The target is an HTH LytTR-type domain-containing protein from Lactiplantibacillus.

Target sequence: MRIVTEIIAKLVEPLITIQAPRQDAQLEALTTTVAQATEAVTLVGYRQQRVKRIPSYLIKRCYSANKKLYCEVVDEDEPYELHQPLYQVVQLLPVTLFLQISQAEIVRVASIKNFSLTKTGTYQVNLTDGTTTYASRRYTQRLRKEFLK

Starting minibinder: RDRRERIKEILQEFADNFRDMIDSSNGDFKDNPSFADILDAAANAFTAALRGGGDFDQKAFLKEYSDDDDDEAFDFALIIAAFRLQDSLEAIQ

In silico complex, binder last:
Amino acid sequence: MRIVTEIIAKLVEPLITIQAPRQDAQLEALTTTVAQATEAVTLVGYRQQRVKRIPSYLIKRCYSANKKLYCEVVDEDEPYELHQPLYQVVQLLPVTLFLQISQAEIVRVASIKNFSLTKTGTYQVNLTDGTTTYASRRYTQRLRKEFLK
Amino acid sequence: RDRRERIKEILQEFADNFRDMIDSSNGDFKDNPSFADILDAAANAFTAALRGGGDFDQKAFLKEYSDDDDDEAFDFALIIAAFRLQDSLEAIQ
């Protein structure tokens, strides 16, 4: 295994990228060990043959689609796949910065541009990067209960 | 129900919940101002800025987030605004 270090002056903190030819249990164990060795809240993302430790400050949202969980990252167009259930991701992400808006999705609240009620009673949520997603009525009512009377 | 008073109550309840989370976190934010105090100061400054000619304009606030005008949309916009404020204040510290 080769270790390569690169200085990128615009980074606020170090980034660890693990590149491997195959996705397997040894790669998952290595990635978990690296995440535990750091103190920051991180998720492990998979894309093609790349595994990346993703710090929470780079995460825009995590969502379920086609029976898989994905994570969108700041300044990257392609999402990473997460190999853990959404409820674990919800438990790991900072509760002061992220809100679960449906059974299938948690978002960084600062990424919400605006929203509108649809004819079906859900809220269409428009993100600052132009992405459109949806908040369920059940989850918006849970947020009112949790934060409001 | 005075909507301005309800906005302050919602922000205060959010700040109280956030303070409880900070207090349970090994003390990393112990030397920082409480989130409740920050939100109160921001809510008062926001209200004072809008009072250049009067009261907090609830319609203008809600319009920034949504074309809807019901209580649920207003409450959702308020939660988003509170999170945005908290996120911005943590970035400064």

All structures and effects on binding here are computed, and none has been checked by experiment.

## Round 1

We begin with p.Gln86Lys, in the binder's fourth helix, where the glutamine just grazes target Thr96. The variant is predicted to bind worse than the starting design, which remains our baseline, the best design so far. The model cannot place the variant reliably, and such a faint original contact does little to explain why.

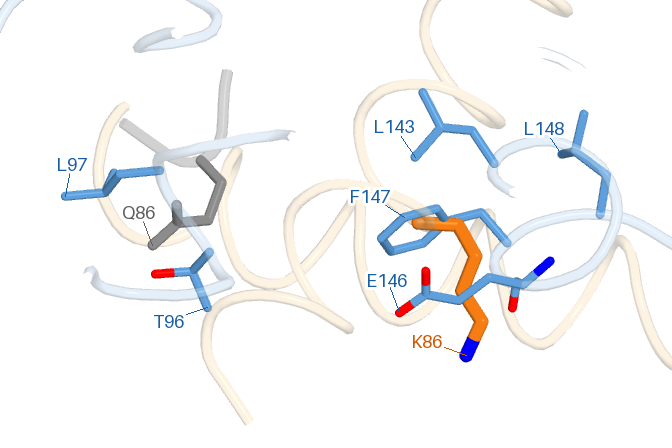
The p.Gln86Lys variant is laid onto the earlier pose near target Thr96 and Leu97, with the old side chain gray, the new one orange and target residues blue. Throughout, dashed lines are the polar contacts of just the one model drawn; some don't hold up in repeat predictions, and the text doesn't count them.

## Round 2

Further along that helix, p.Ala91Arg replaces an alanine that has no steady contact with the target. Predicted binding is about the same, so we keep the baseline. The pose shifts, but the arginine finds no lasting partner either, which probably leaves its charge with little to contribute.

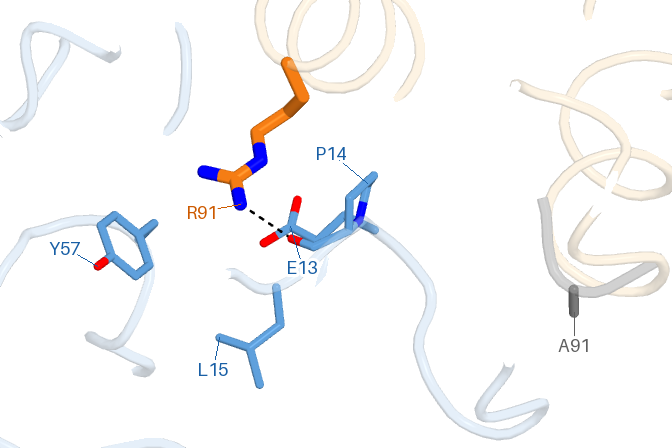
Here is p.Ala91Arg near target Glu13, Pro14 and Tyr57, with the old binder laid onto the new pose.

## Round 3

Next is p.Asp67Leu, in the binder loop leading into helix 4. This aspartate makes no consistent target contact. With leucine, the design is predicted to bind worse, and we discard it. No dependable pose emerges; a greasy side chain may be a poor fit for a loop that probably faces water.

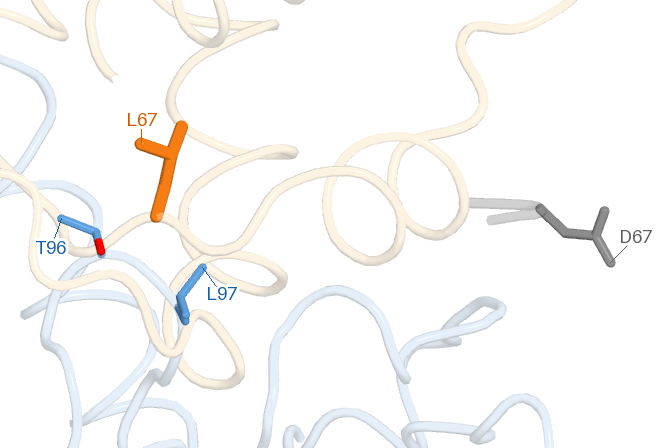
The p.Asp67Leu variant is laid onto the earlier pose, with target Thr96 and Leu97.

## Round 4

At the same unengaged aspartate, we try p.Asp67Ser. This design is predicted to bind better and becomes the baseline. Serine stays clear of the target too, but binder Ile79 gains a contact with target Arg144. The benefit looks indirect: a small polar residue may suit this acidic loop in a way leucine does not.

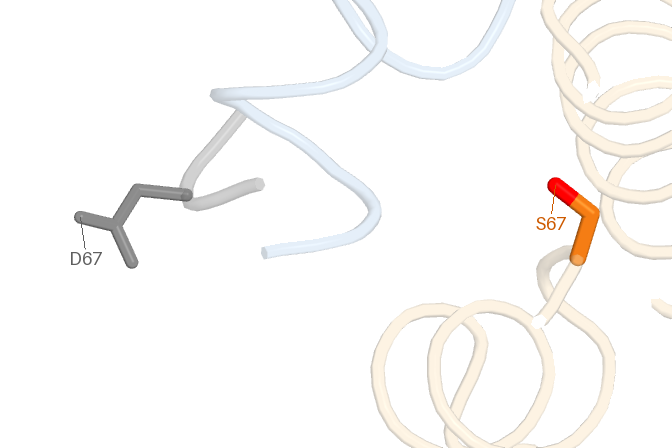
In this view of p.Asp67Ser, the old binder is laid onto the new pose and no target residue is near enough to draw.

## Round 5

Staying in the loop, p.Asp70Pro replaces an aspartate that forms salt bridges with target Arg144 and Lys149. The prediction is for worse binding, and the baseline stands. The variant's placement is uncertain. Proline cannot pair with those positive charges and also restricts the backbone, so either effect could be responsible.

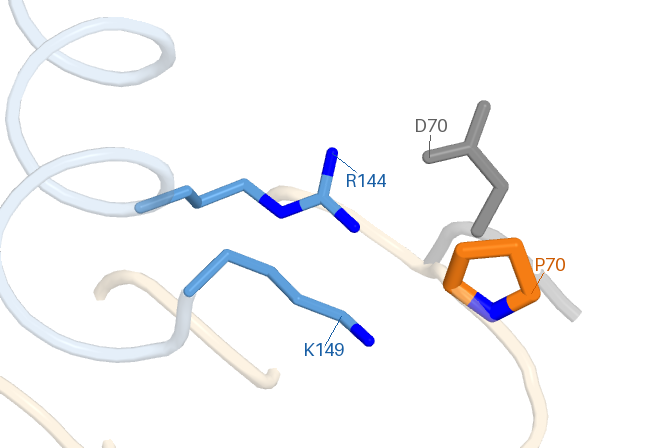
The p.Asp70Pro edit appears with target Arg144 and Lys149.

## Round 6

Over in binder helix 1, p.Ser24Glu changes a serine that brushes target Asn114, Phe115 and Ser116. It is predicted to bind about as well as the baseline, which we retain. Glutamate rests against target Asn114 but forms no salt bridge, suggesting room for a longer side chain and little reward for its charge.

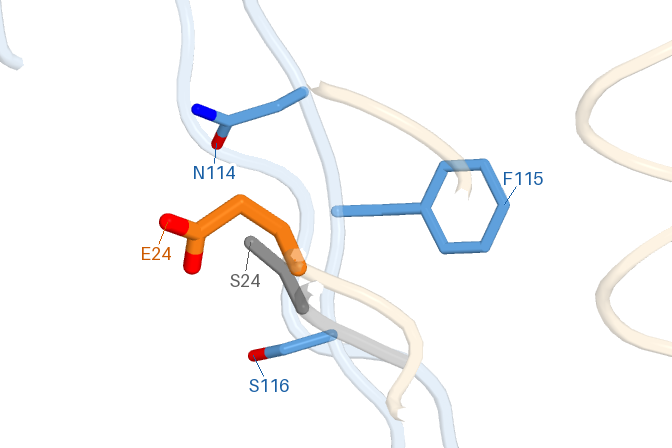
The p.Ser24Glu edit is shown beside target Asn114, Phe115 and Ser116.

## Round 7

Now we combine p.Ser24Gln + p.Lys59Tyr + p.Asp87Leu. Binder Ser24 lightly meets target residues 114 to 116, Lys59 in helix 3 skims target Glu146 and Phe147, and Asp87 in helix 4 leans on target Leu97. The combination is predicted to bind far worse and is dropped. It has no trustworthy pose. Losing an acid that pairs with target Arg108 in the starting model may matter, but we cannot separate the edits.

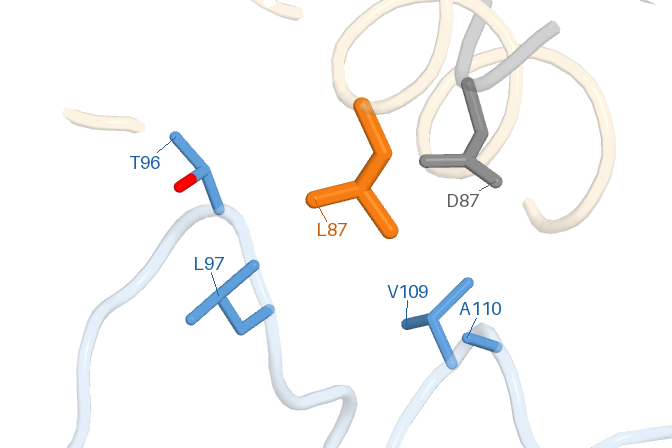
The p.Asp87Leu edit is shown with target Thr96, Leu97, Val109 and Ala110.

## Round 8

With p.Glu64Lys, we reverse a charge in binder helix 3, where the glutamate has no regular target partner. The result is predicted to bind better, giving us a new baseline. Lysine has no partner either, and binder Glu72 loses its packing against target Gln141. The contacts don't explain the gain, though easing repulsion within this acidic stretch of the binder is one possibility.

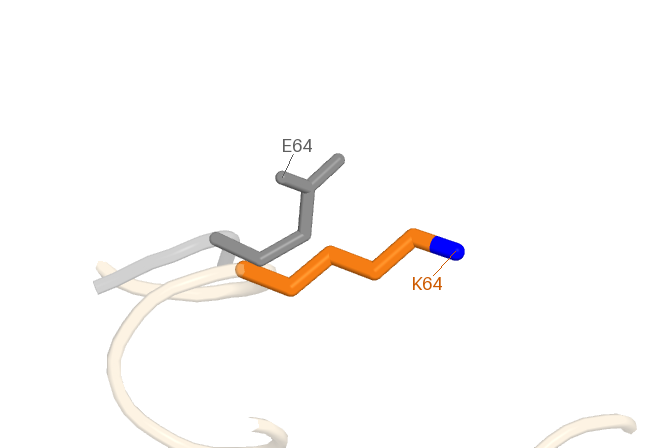
This is p.Glu64Lys, with no target residue close enough to appear.

## Round 9

Back in the binder's loop, p.Ser66Tyr replaces a serine lying against target Leu148. Far worse binding is predicted, so serine stays. The model finds no convincing arrangement for the variant. The likely problem is space, since an aromatic ring needs much more of it than serine does.

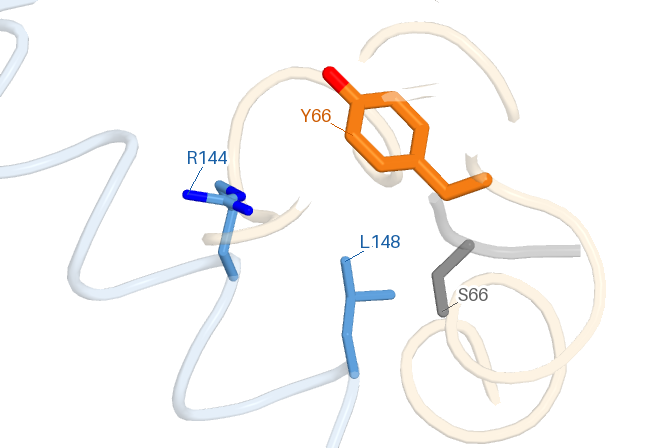
The p.Ser66Tyr variant is laid onto the earlier pose beside target Arg144 and Leu148.

## Round 10

Within binder helix 4, we make p.Glu72Lys + p.Ala73Val + p.Ile80Leu. Glu72 hydrogen-bonds to target Tyr123, forms a salt bridge with Arg137 and lies against Arg144. Binder Ala73 grazes target Phe115 and Tyr123, while binder Ile80 nestles among target Val109, Ile112 and Phe115.

This variant is predicted to bind far worse, and we set it aside. Its pose is unresolved. A lysine facing target arginines is a plausible cause, although the two changes in shape could also contribute.

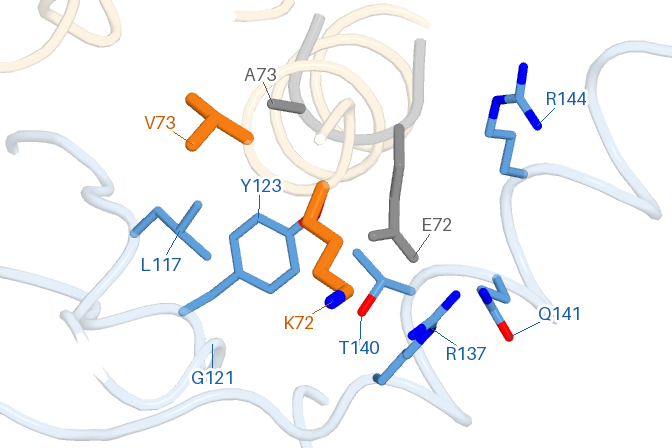
The p.Glu72Lys and p.Ala73Val edits are shown with target Tyr123, Arg137 and Arg144.

## Round 11

Consider p.Arg84Tyr, also in helix 4. The binder's arginine lies against target Val109 and hydrogen-bonds to the backbone of target Ala110 and Ile112. Tyrosine is predicted to bind worse and is not kept. It holds no steady target contact, probably because a rigid ring cannot reach those backbone oxygens as a flexible, positively charged side chain can.

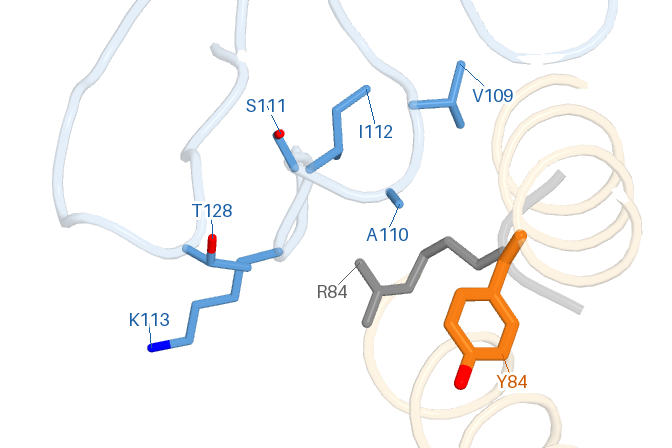
The p.Arg84Tyr edit is shown by target Val109, Ala110 and Ile112.

## Round 12

Here we try p.Ser24Leu + p.Ile79Val + p.Ile80Tyr. Binder Ser24 skims target Phe115 and Ser116. In helix 4, Ile79 contacts target Leu99, Leu143, Arg144 and Leu148, and its neighbor Ile80 contacts target Val109, Ile112 and Phe115.

The trio is predicted to bind far worse, leaving the baseline in place. No reliable complex is modeled. Shrinking one isoleucine and enlarging the other may spoil a close hydrophobic fit, but no edit is tested alone.

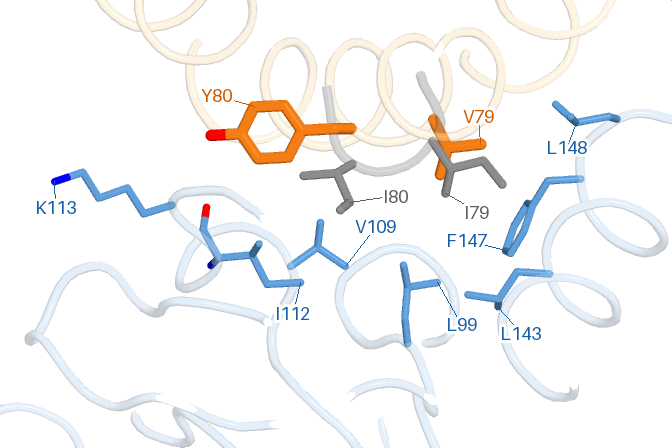
With p.Ile79Val and p.Ile80Tyr, the variant is laid onto the earlier pose among target Leu99, Val109, Ile112 and Leu143.

## Round 13

Three side chains get smaller in p.Leu62Val + p.Phe76Leu + p.Asp87Ser. Binder Leu62, in helix 3, meets target Phe147 and Leu148. Binder Phe76, in helix 4, sits among target Phe115, Tyr123, Ala135 and Thr140, and binder Asp87 touches target Ala110. We reject this design, which is predicted to bind far worse.

Val62 loses target Leu148, Leu76 trades target Ala135 for Arg144, and Ser87 only brushes target Leu97. Elsewhere, binder Ile79 swaps target Arg144 for Phe147, and binder Phe83 loses target Leu97. Looser packing is a likely reason, though we cannot apportion it among the edits.

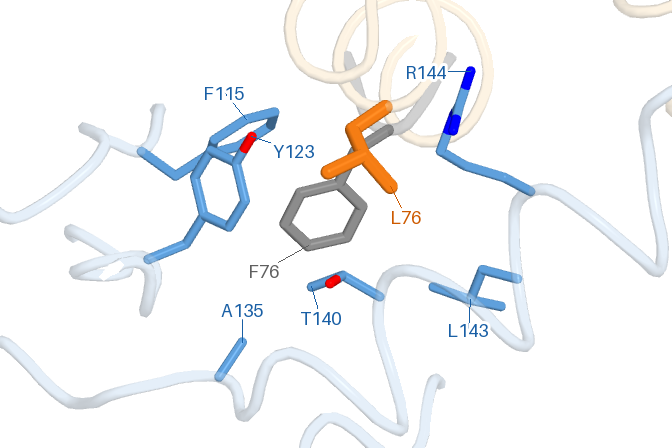
The p.Phe76Leu edit is shown among target Phe115, Tyr123, Ala135 and Thr140.

## Round 14

We return to binder position 72 with p.Glu72His. The glutamate engages target Tyr123, Arg137 and Arg144. Histidine is predicted to bind far worse, so glutamate remains. The model cannot settle on a pose. Together with the lysine-containing variant, this suggests that the target's arginines call for a negative charge here.

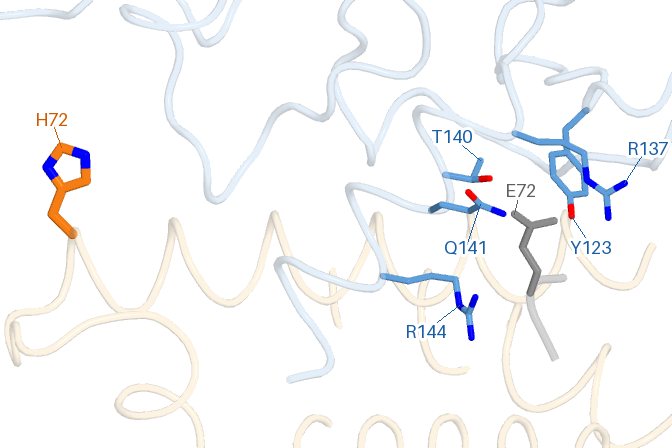
The p.Glu72His variant is laid onto the earlier pose near target Tyr123, Arg137 and Arg144.

## Round 15

Next comes p.Ser25Ala + p.Asp87Glu + p.Ala91Arg. Binder Ser25, in helix 1, rests on target Phe115; binder Asp87 touches target Ala110; and binder Ala91 has no steady partner. The design is predicted to bind better, and all three edits enter the baseline.

Ala25 keeps its contact with target Phe115 and adds a backbone-to-backbone hydrogen bond to it. Glu87 lies against target Leu97 and forms a salt bridge with target Arg108, perhaps helped by its extra length. Arg91 just grazes target Val12. Binder Ser24 and Ile79 also pick up target Asn114 and Phe147, respectively. Since p.Ala91Arg alone made little difference earlier, the other two edits are likelier contributors, but neither is isolated.

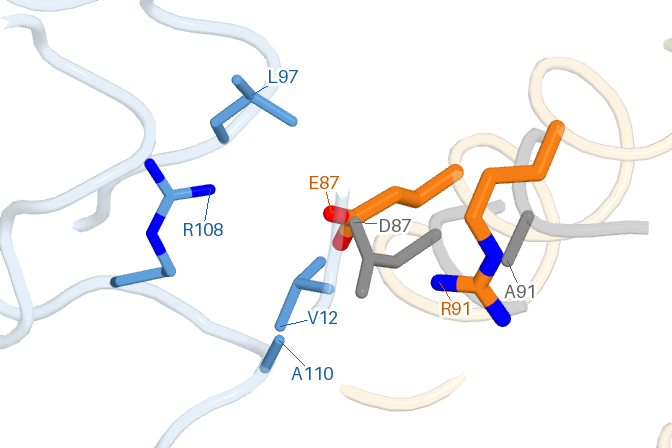
The p.Asp87Glu and p.Ala91Arg edits appear with target Val12, Leu97 and Arg108.

## Round 16

Now p.Gln86Phe replaces a binder glutamine that, in this baseline, makes no persistent target contact. Predicted binding is far worse, and we keep glutamine. The ring does reach target Thr96, but the pose shifts and binder Ser24 loses its hydrogen bond to the backbone of target Phe115. A local contact may therefore come at the expense of the wider fit.

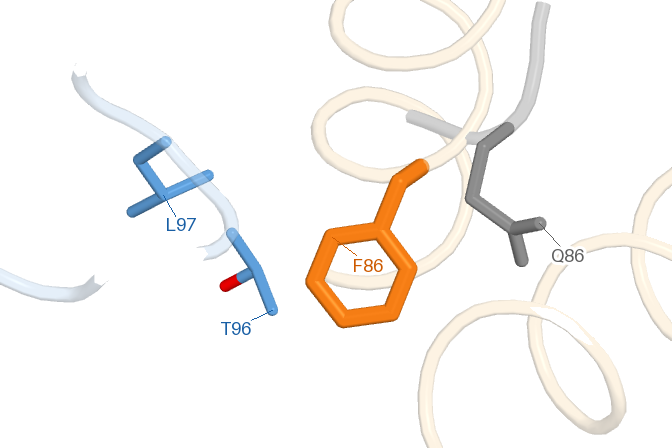
The p.Gln86Phe edit is shown beside target Thr96 and Leu97.

## Round 17

With p.Arg84Lys, we change the binder arginine that currently hydrogen-bonds to the backbone of target Ile112. The lysine variant is predicted to bind better and is carried forward. It preserves that bond and lies against target Val109, although binder Arg91 now sits near the like-charged target Arg108. Lysine retains the flexibility and charge that tyrosine lacks, and its slimmer tip may fit more easily than arginine's.

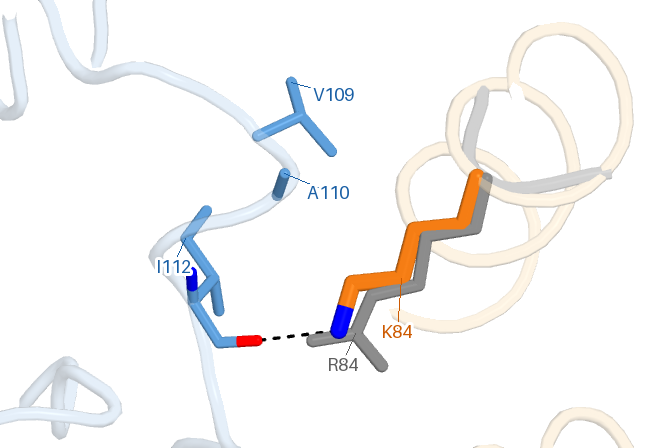
Here is p.Arg84Lys by target Val109, Ala110 and Ile112, with the old binder laid onto the new pose.

## What the predictions favor

The best design carries p.Ser25Ala + p.Glu64Lys + p.Asp67Ser + p.Arg84Lys + p.Asp87Glu + p.Ala91Arg. It is predicted to bind far better than the start, with a confidently modeled interface.

Final sequence: RDRRERIKEILQEFADNFRDMIDSANGDFKDNPSFADILDAAANAFTAALRGGGDFDQKAFLKKYSSDDDDEAFDFALIIAAFKLQESLERIQ

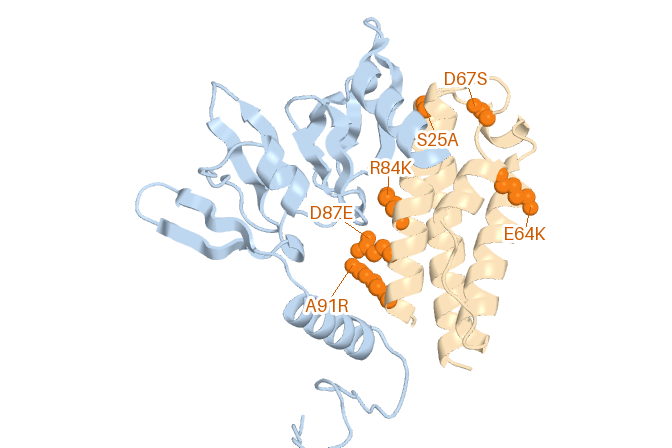
The final complex shows the target in pale blue, the binder in pale orange and the changed side chains as orange spheres.

The predictions favor a hydrophobic face on binder helix 4. Phe76, Ile79, Ile80 and Phe83, helped by Leu62 from helix 3, cover the target surface around Leu99, Val109, Phe115, Leu143, Phe147 and Leu148. Around that core they favor acids: binder Asp70 and Asp75 for target Arg144, binder Glu72 for target Arg137, and binder Glu87 for target Arg108.

The target's backbone offers further anchors, with Ile112 taking a flexible hydrogen-bond donor at binder position 84, preferably lysine, and Phe115 bonding to binder Ser24 and Ala25. The models also prefer small polar residues at binder positions 66 and 67, lysine at 64 and glutamine at 86. They argue against removing the acids at 70 and 72, placing aromatic rings at 66, 84 or 86 and, on the weaker evidence of combined edits, reshaping the hydrophobic core.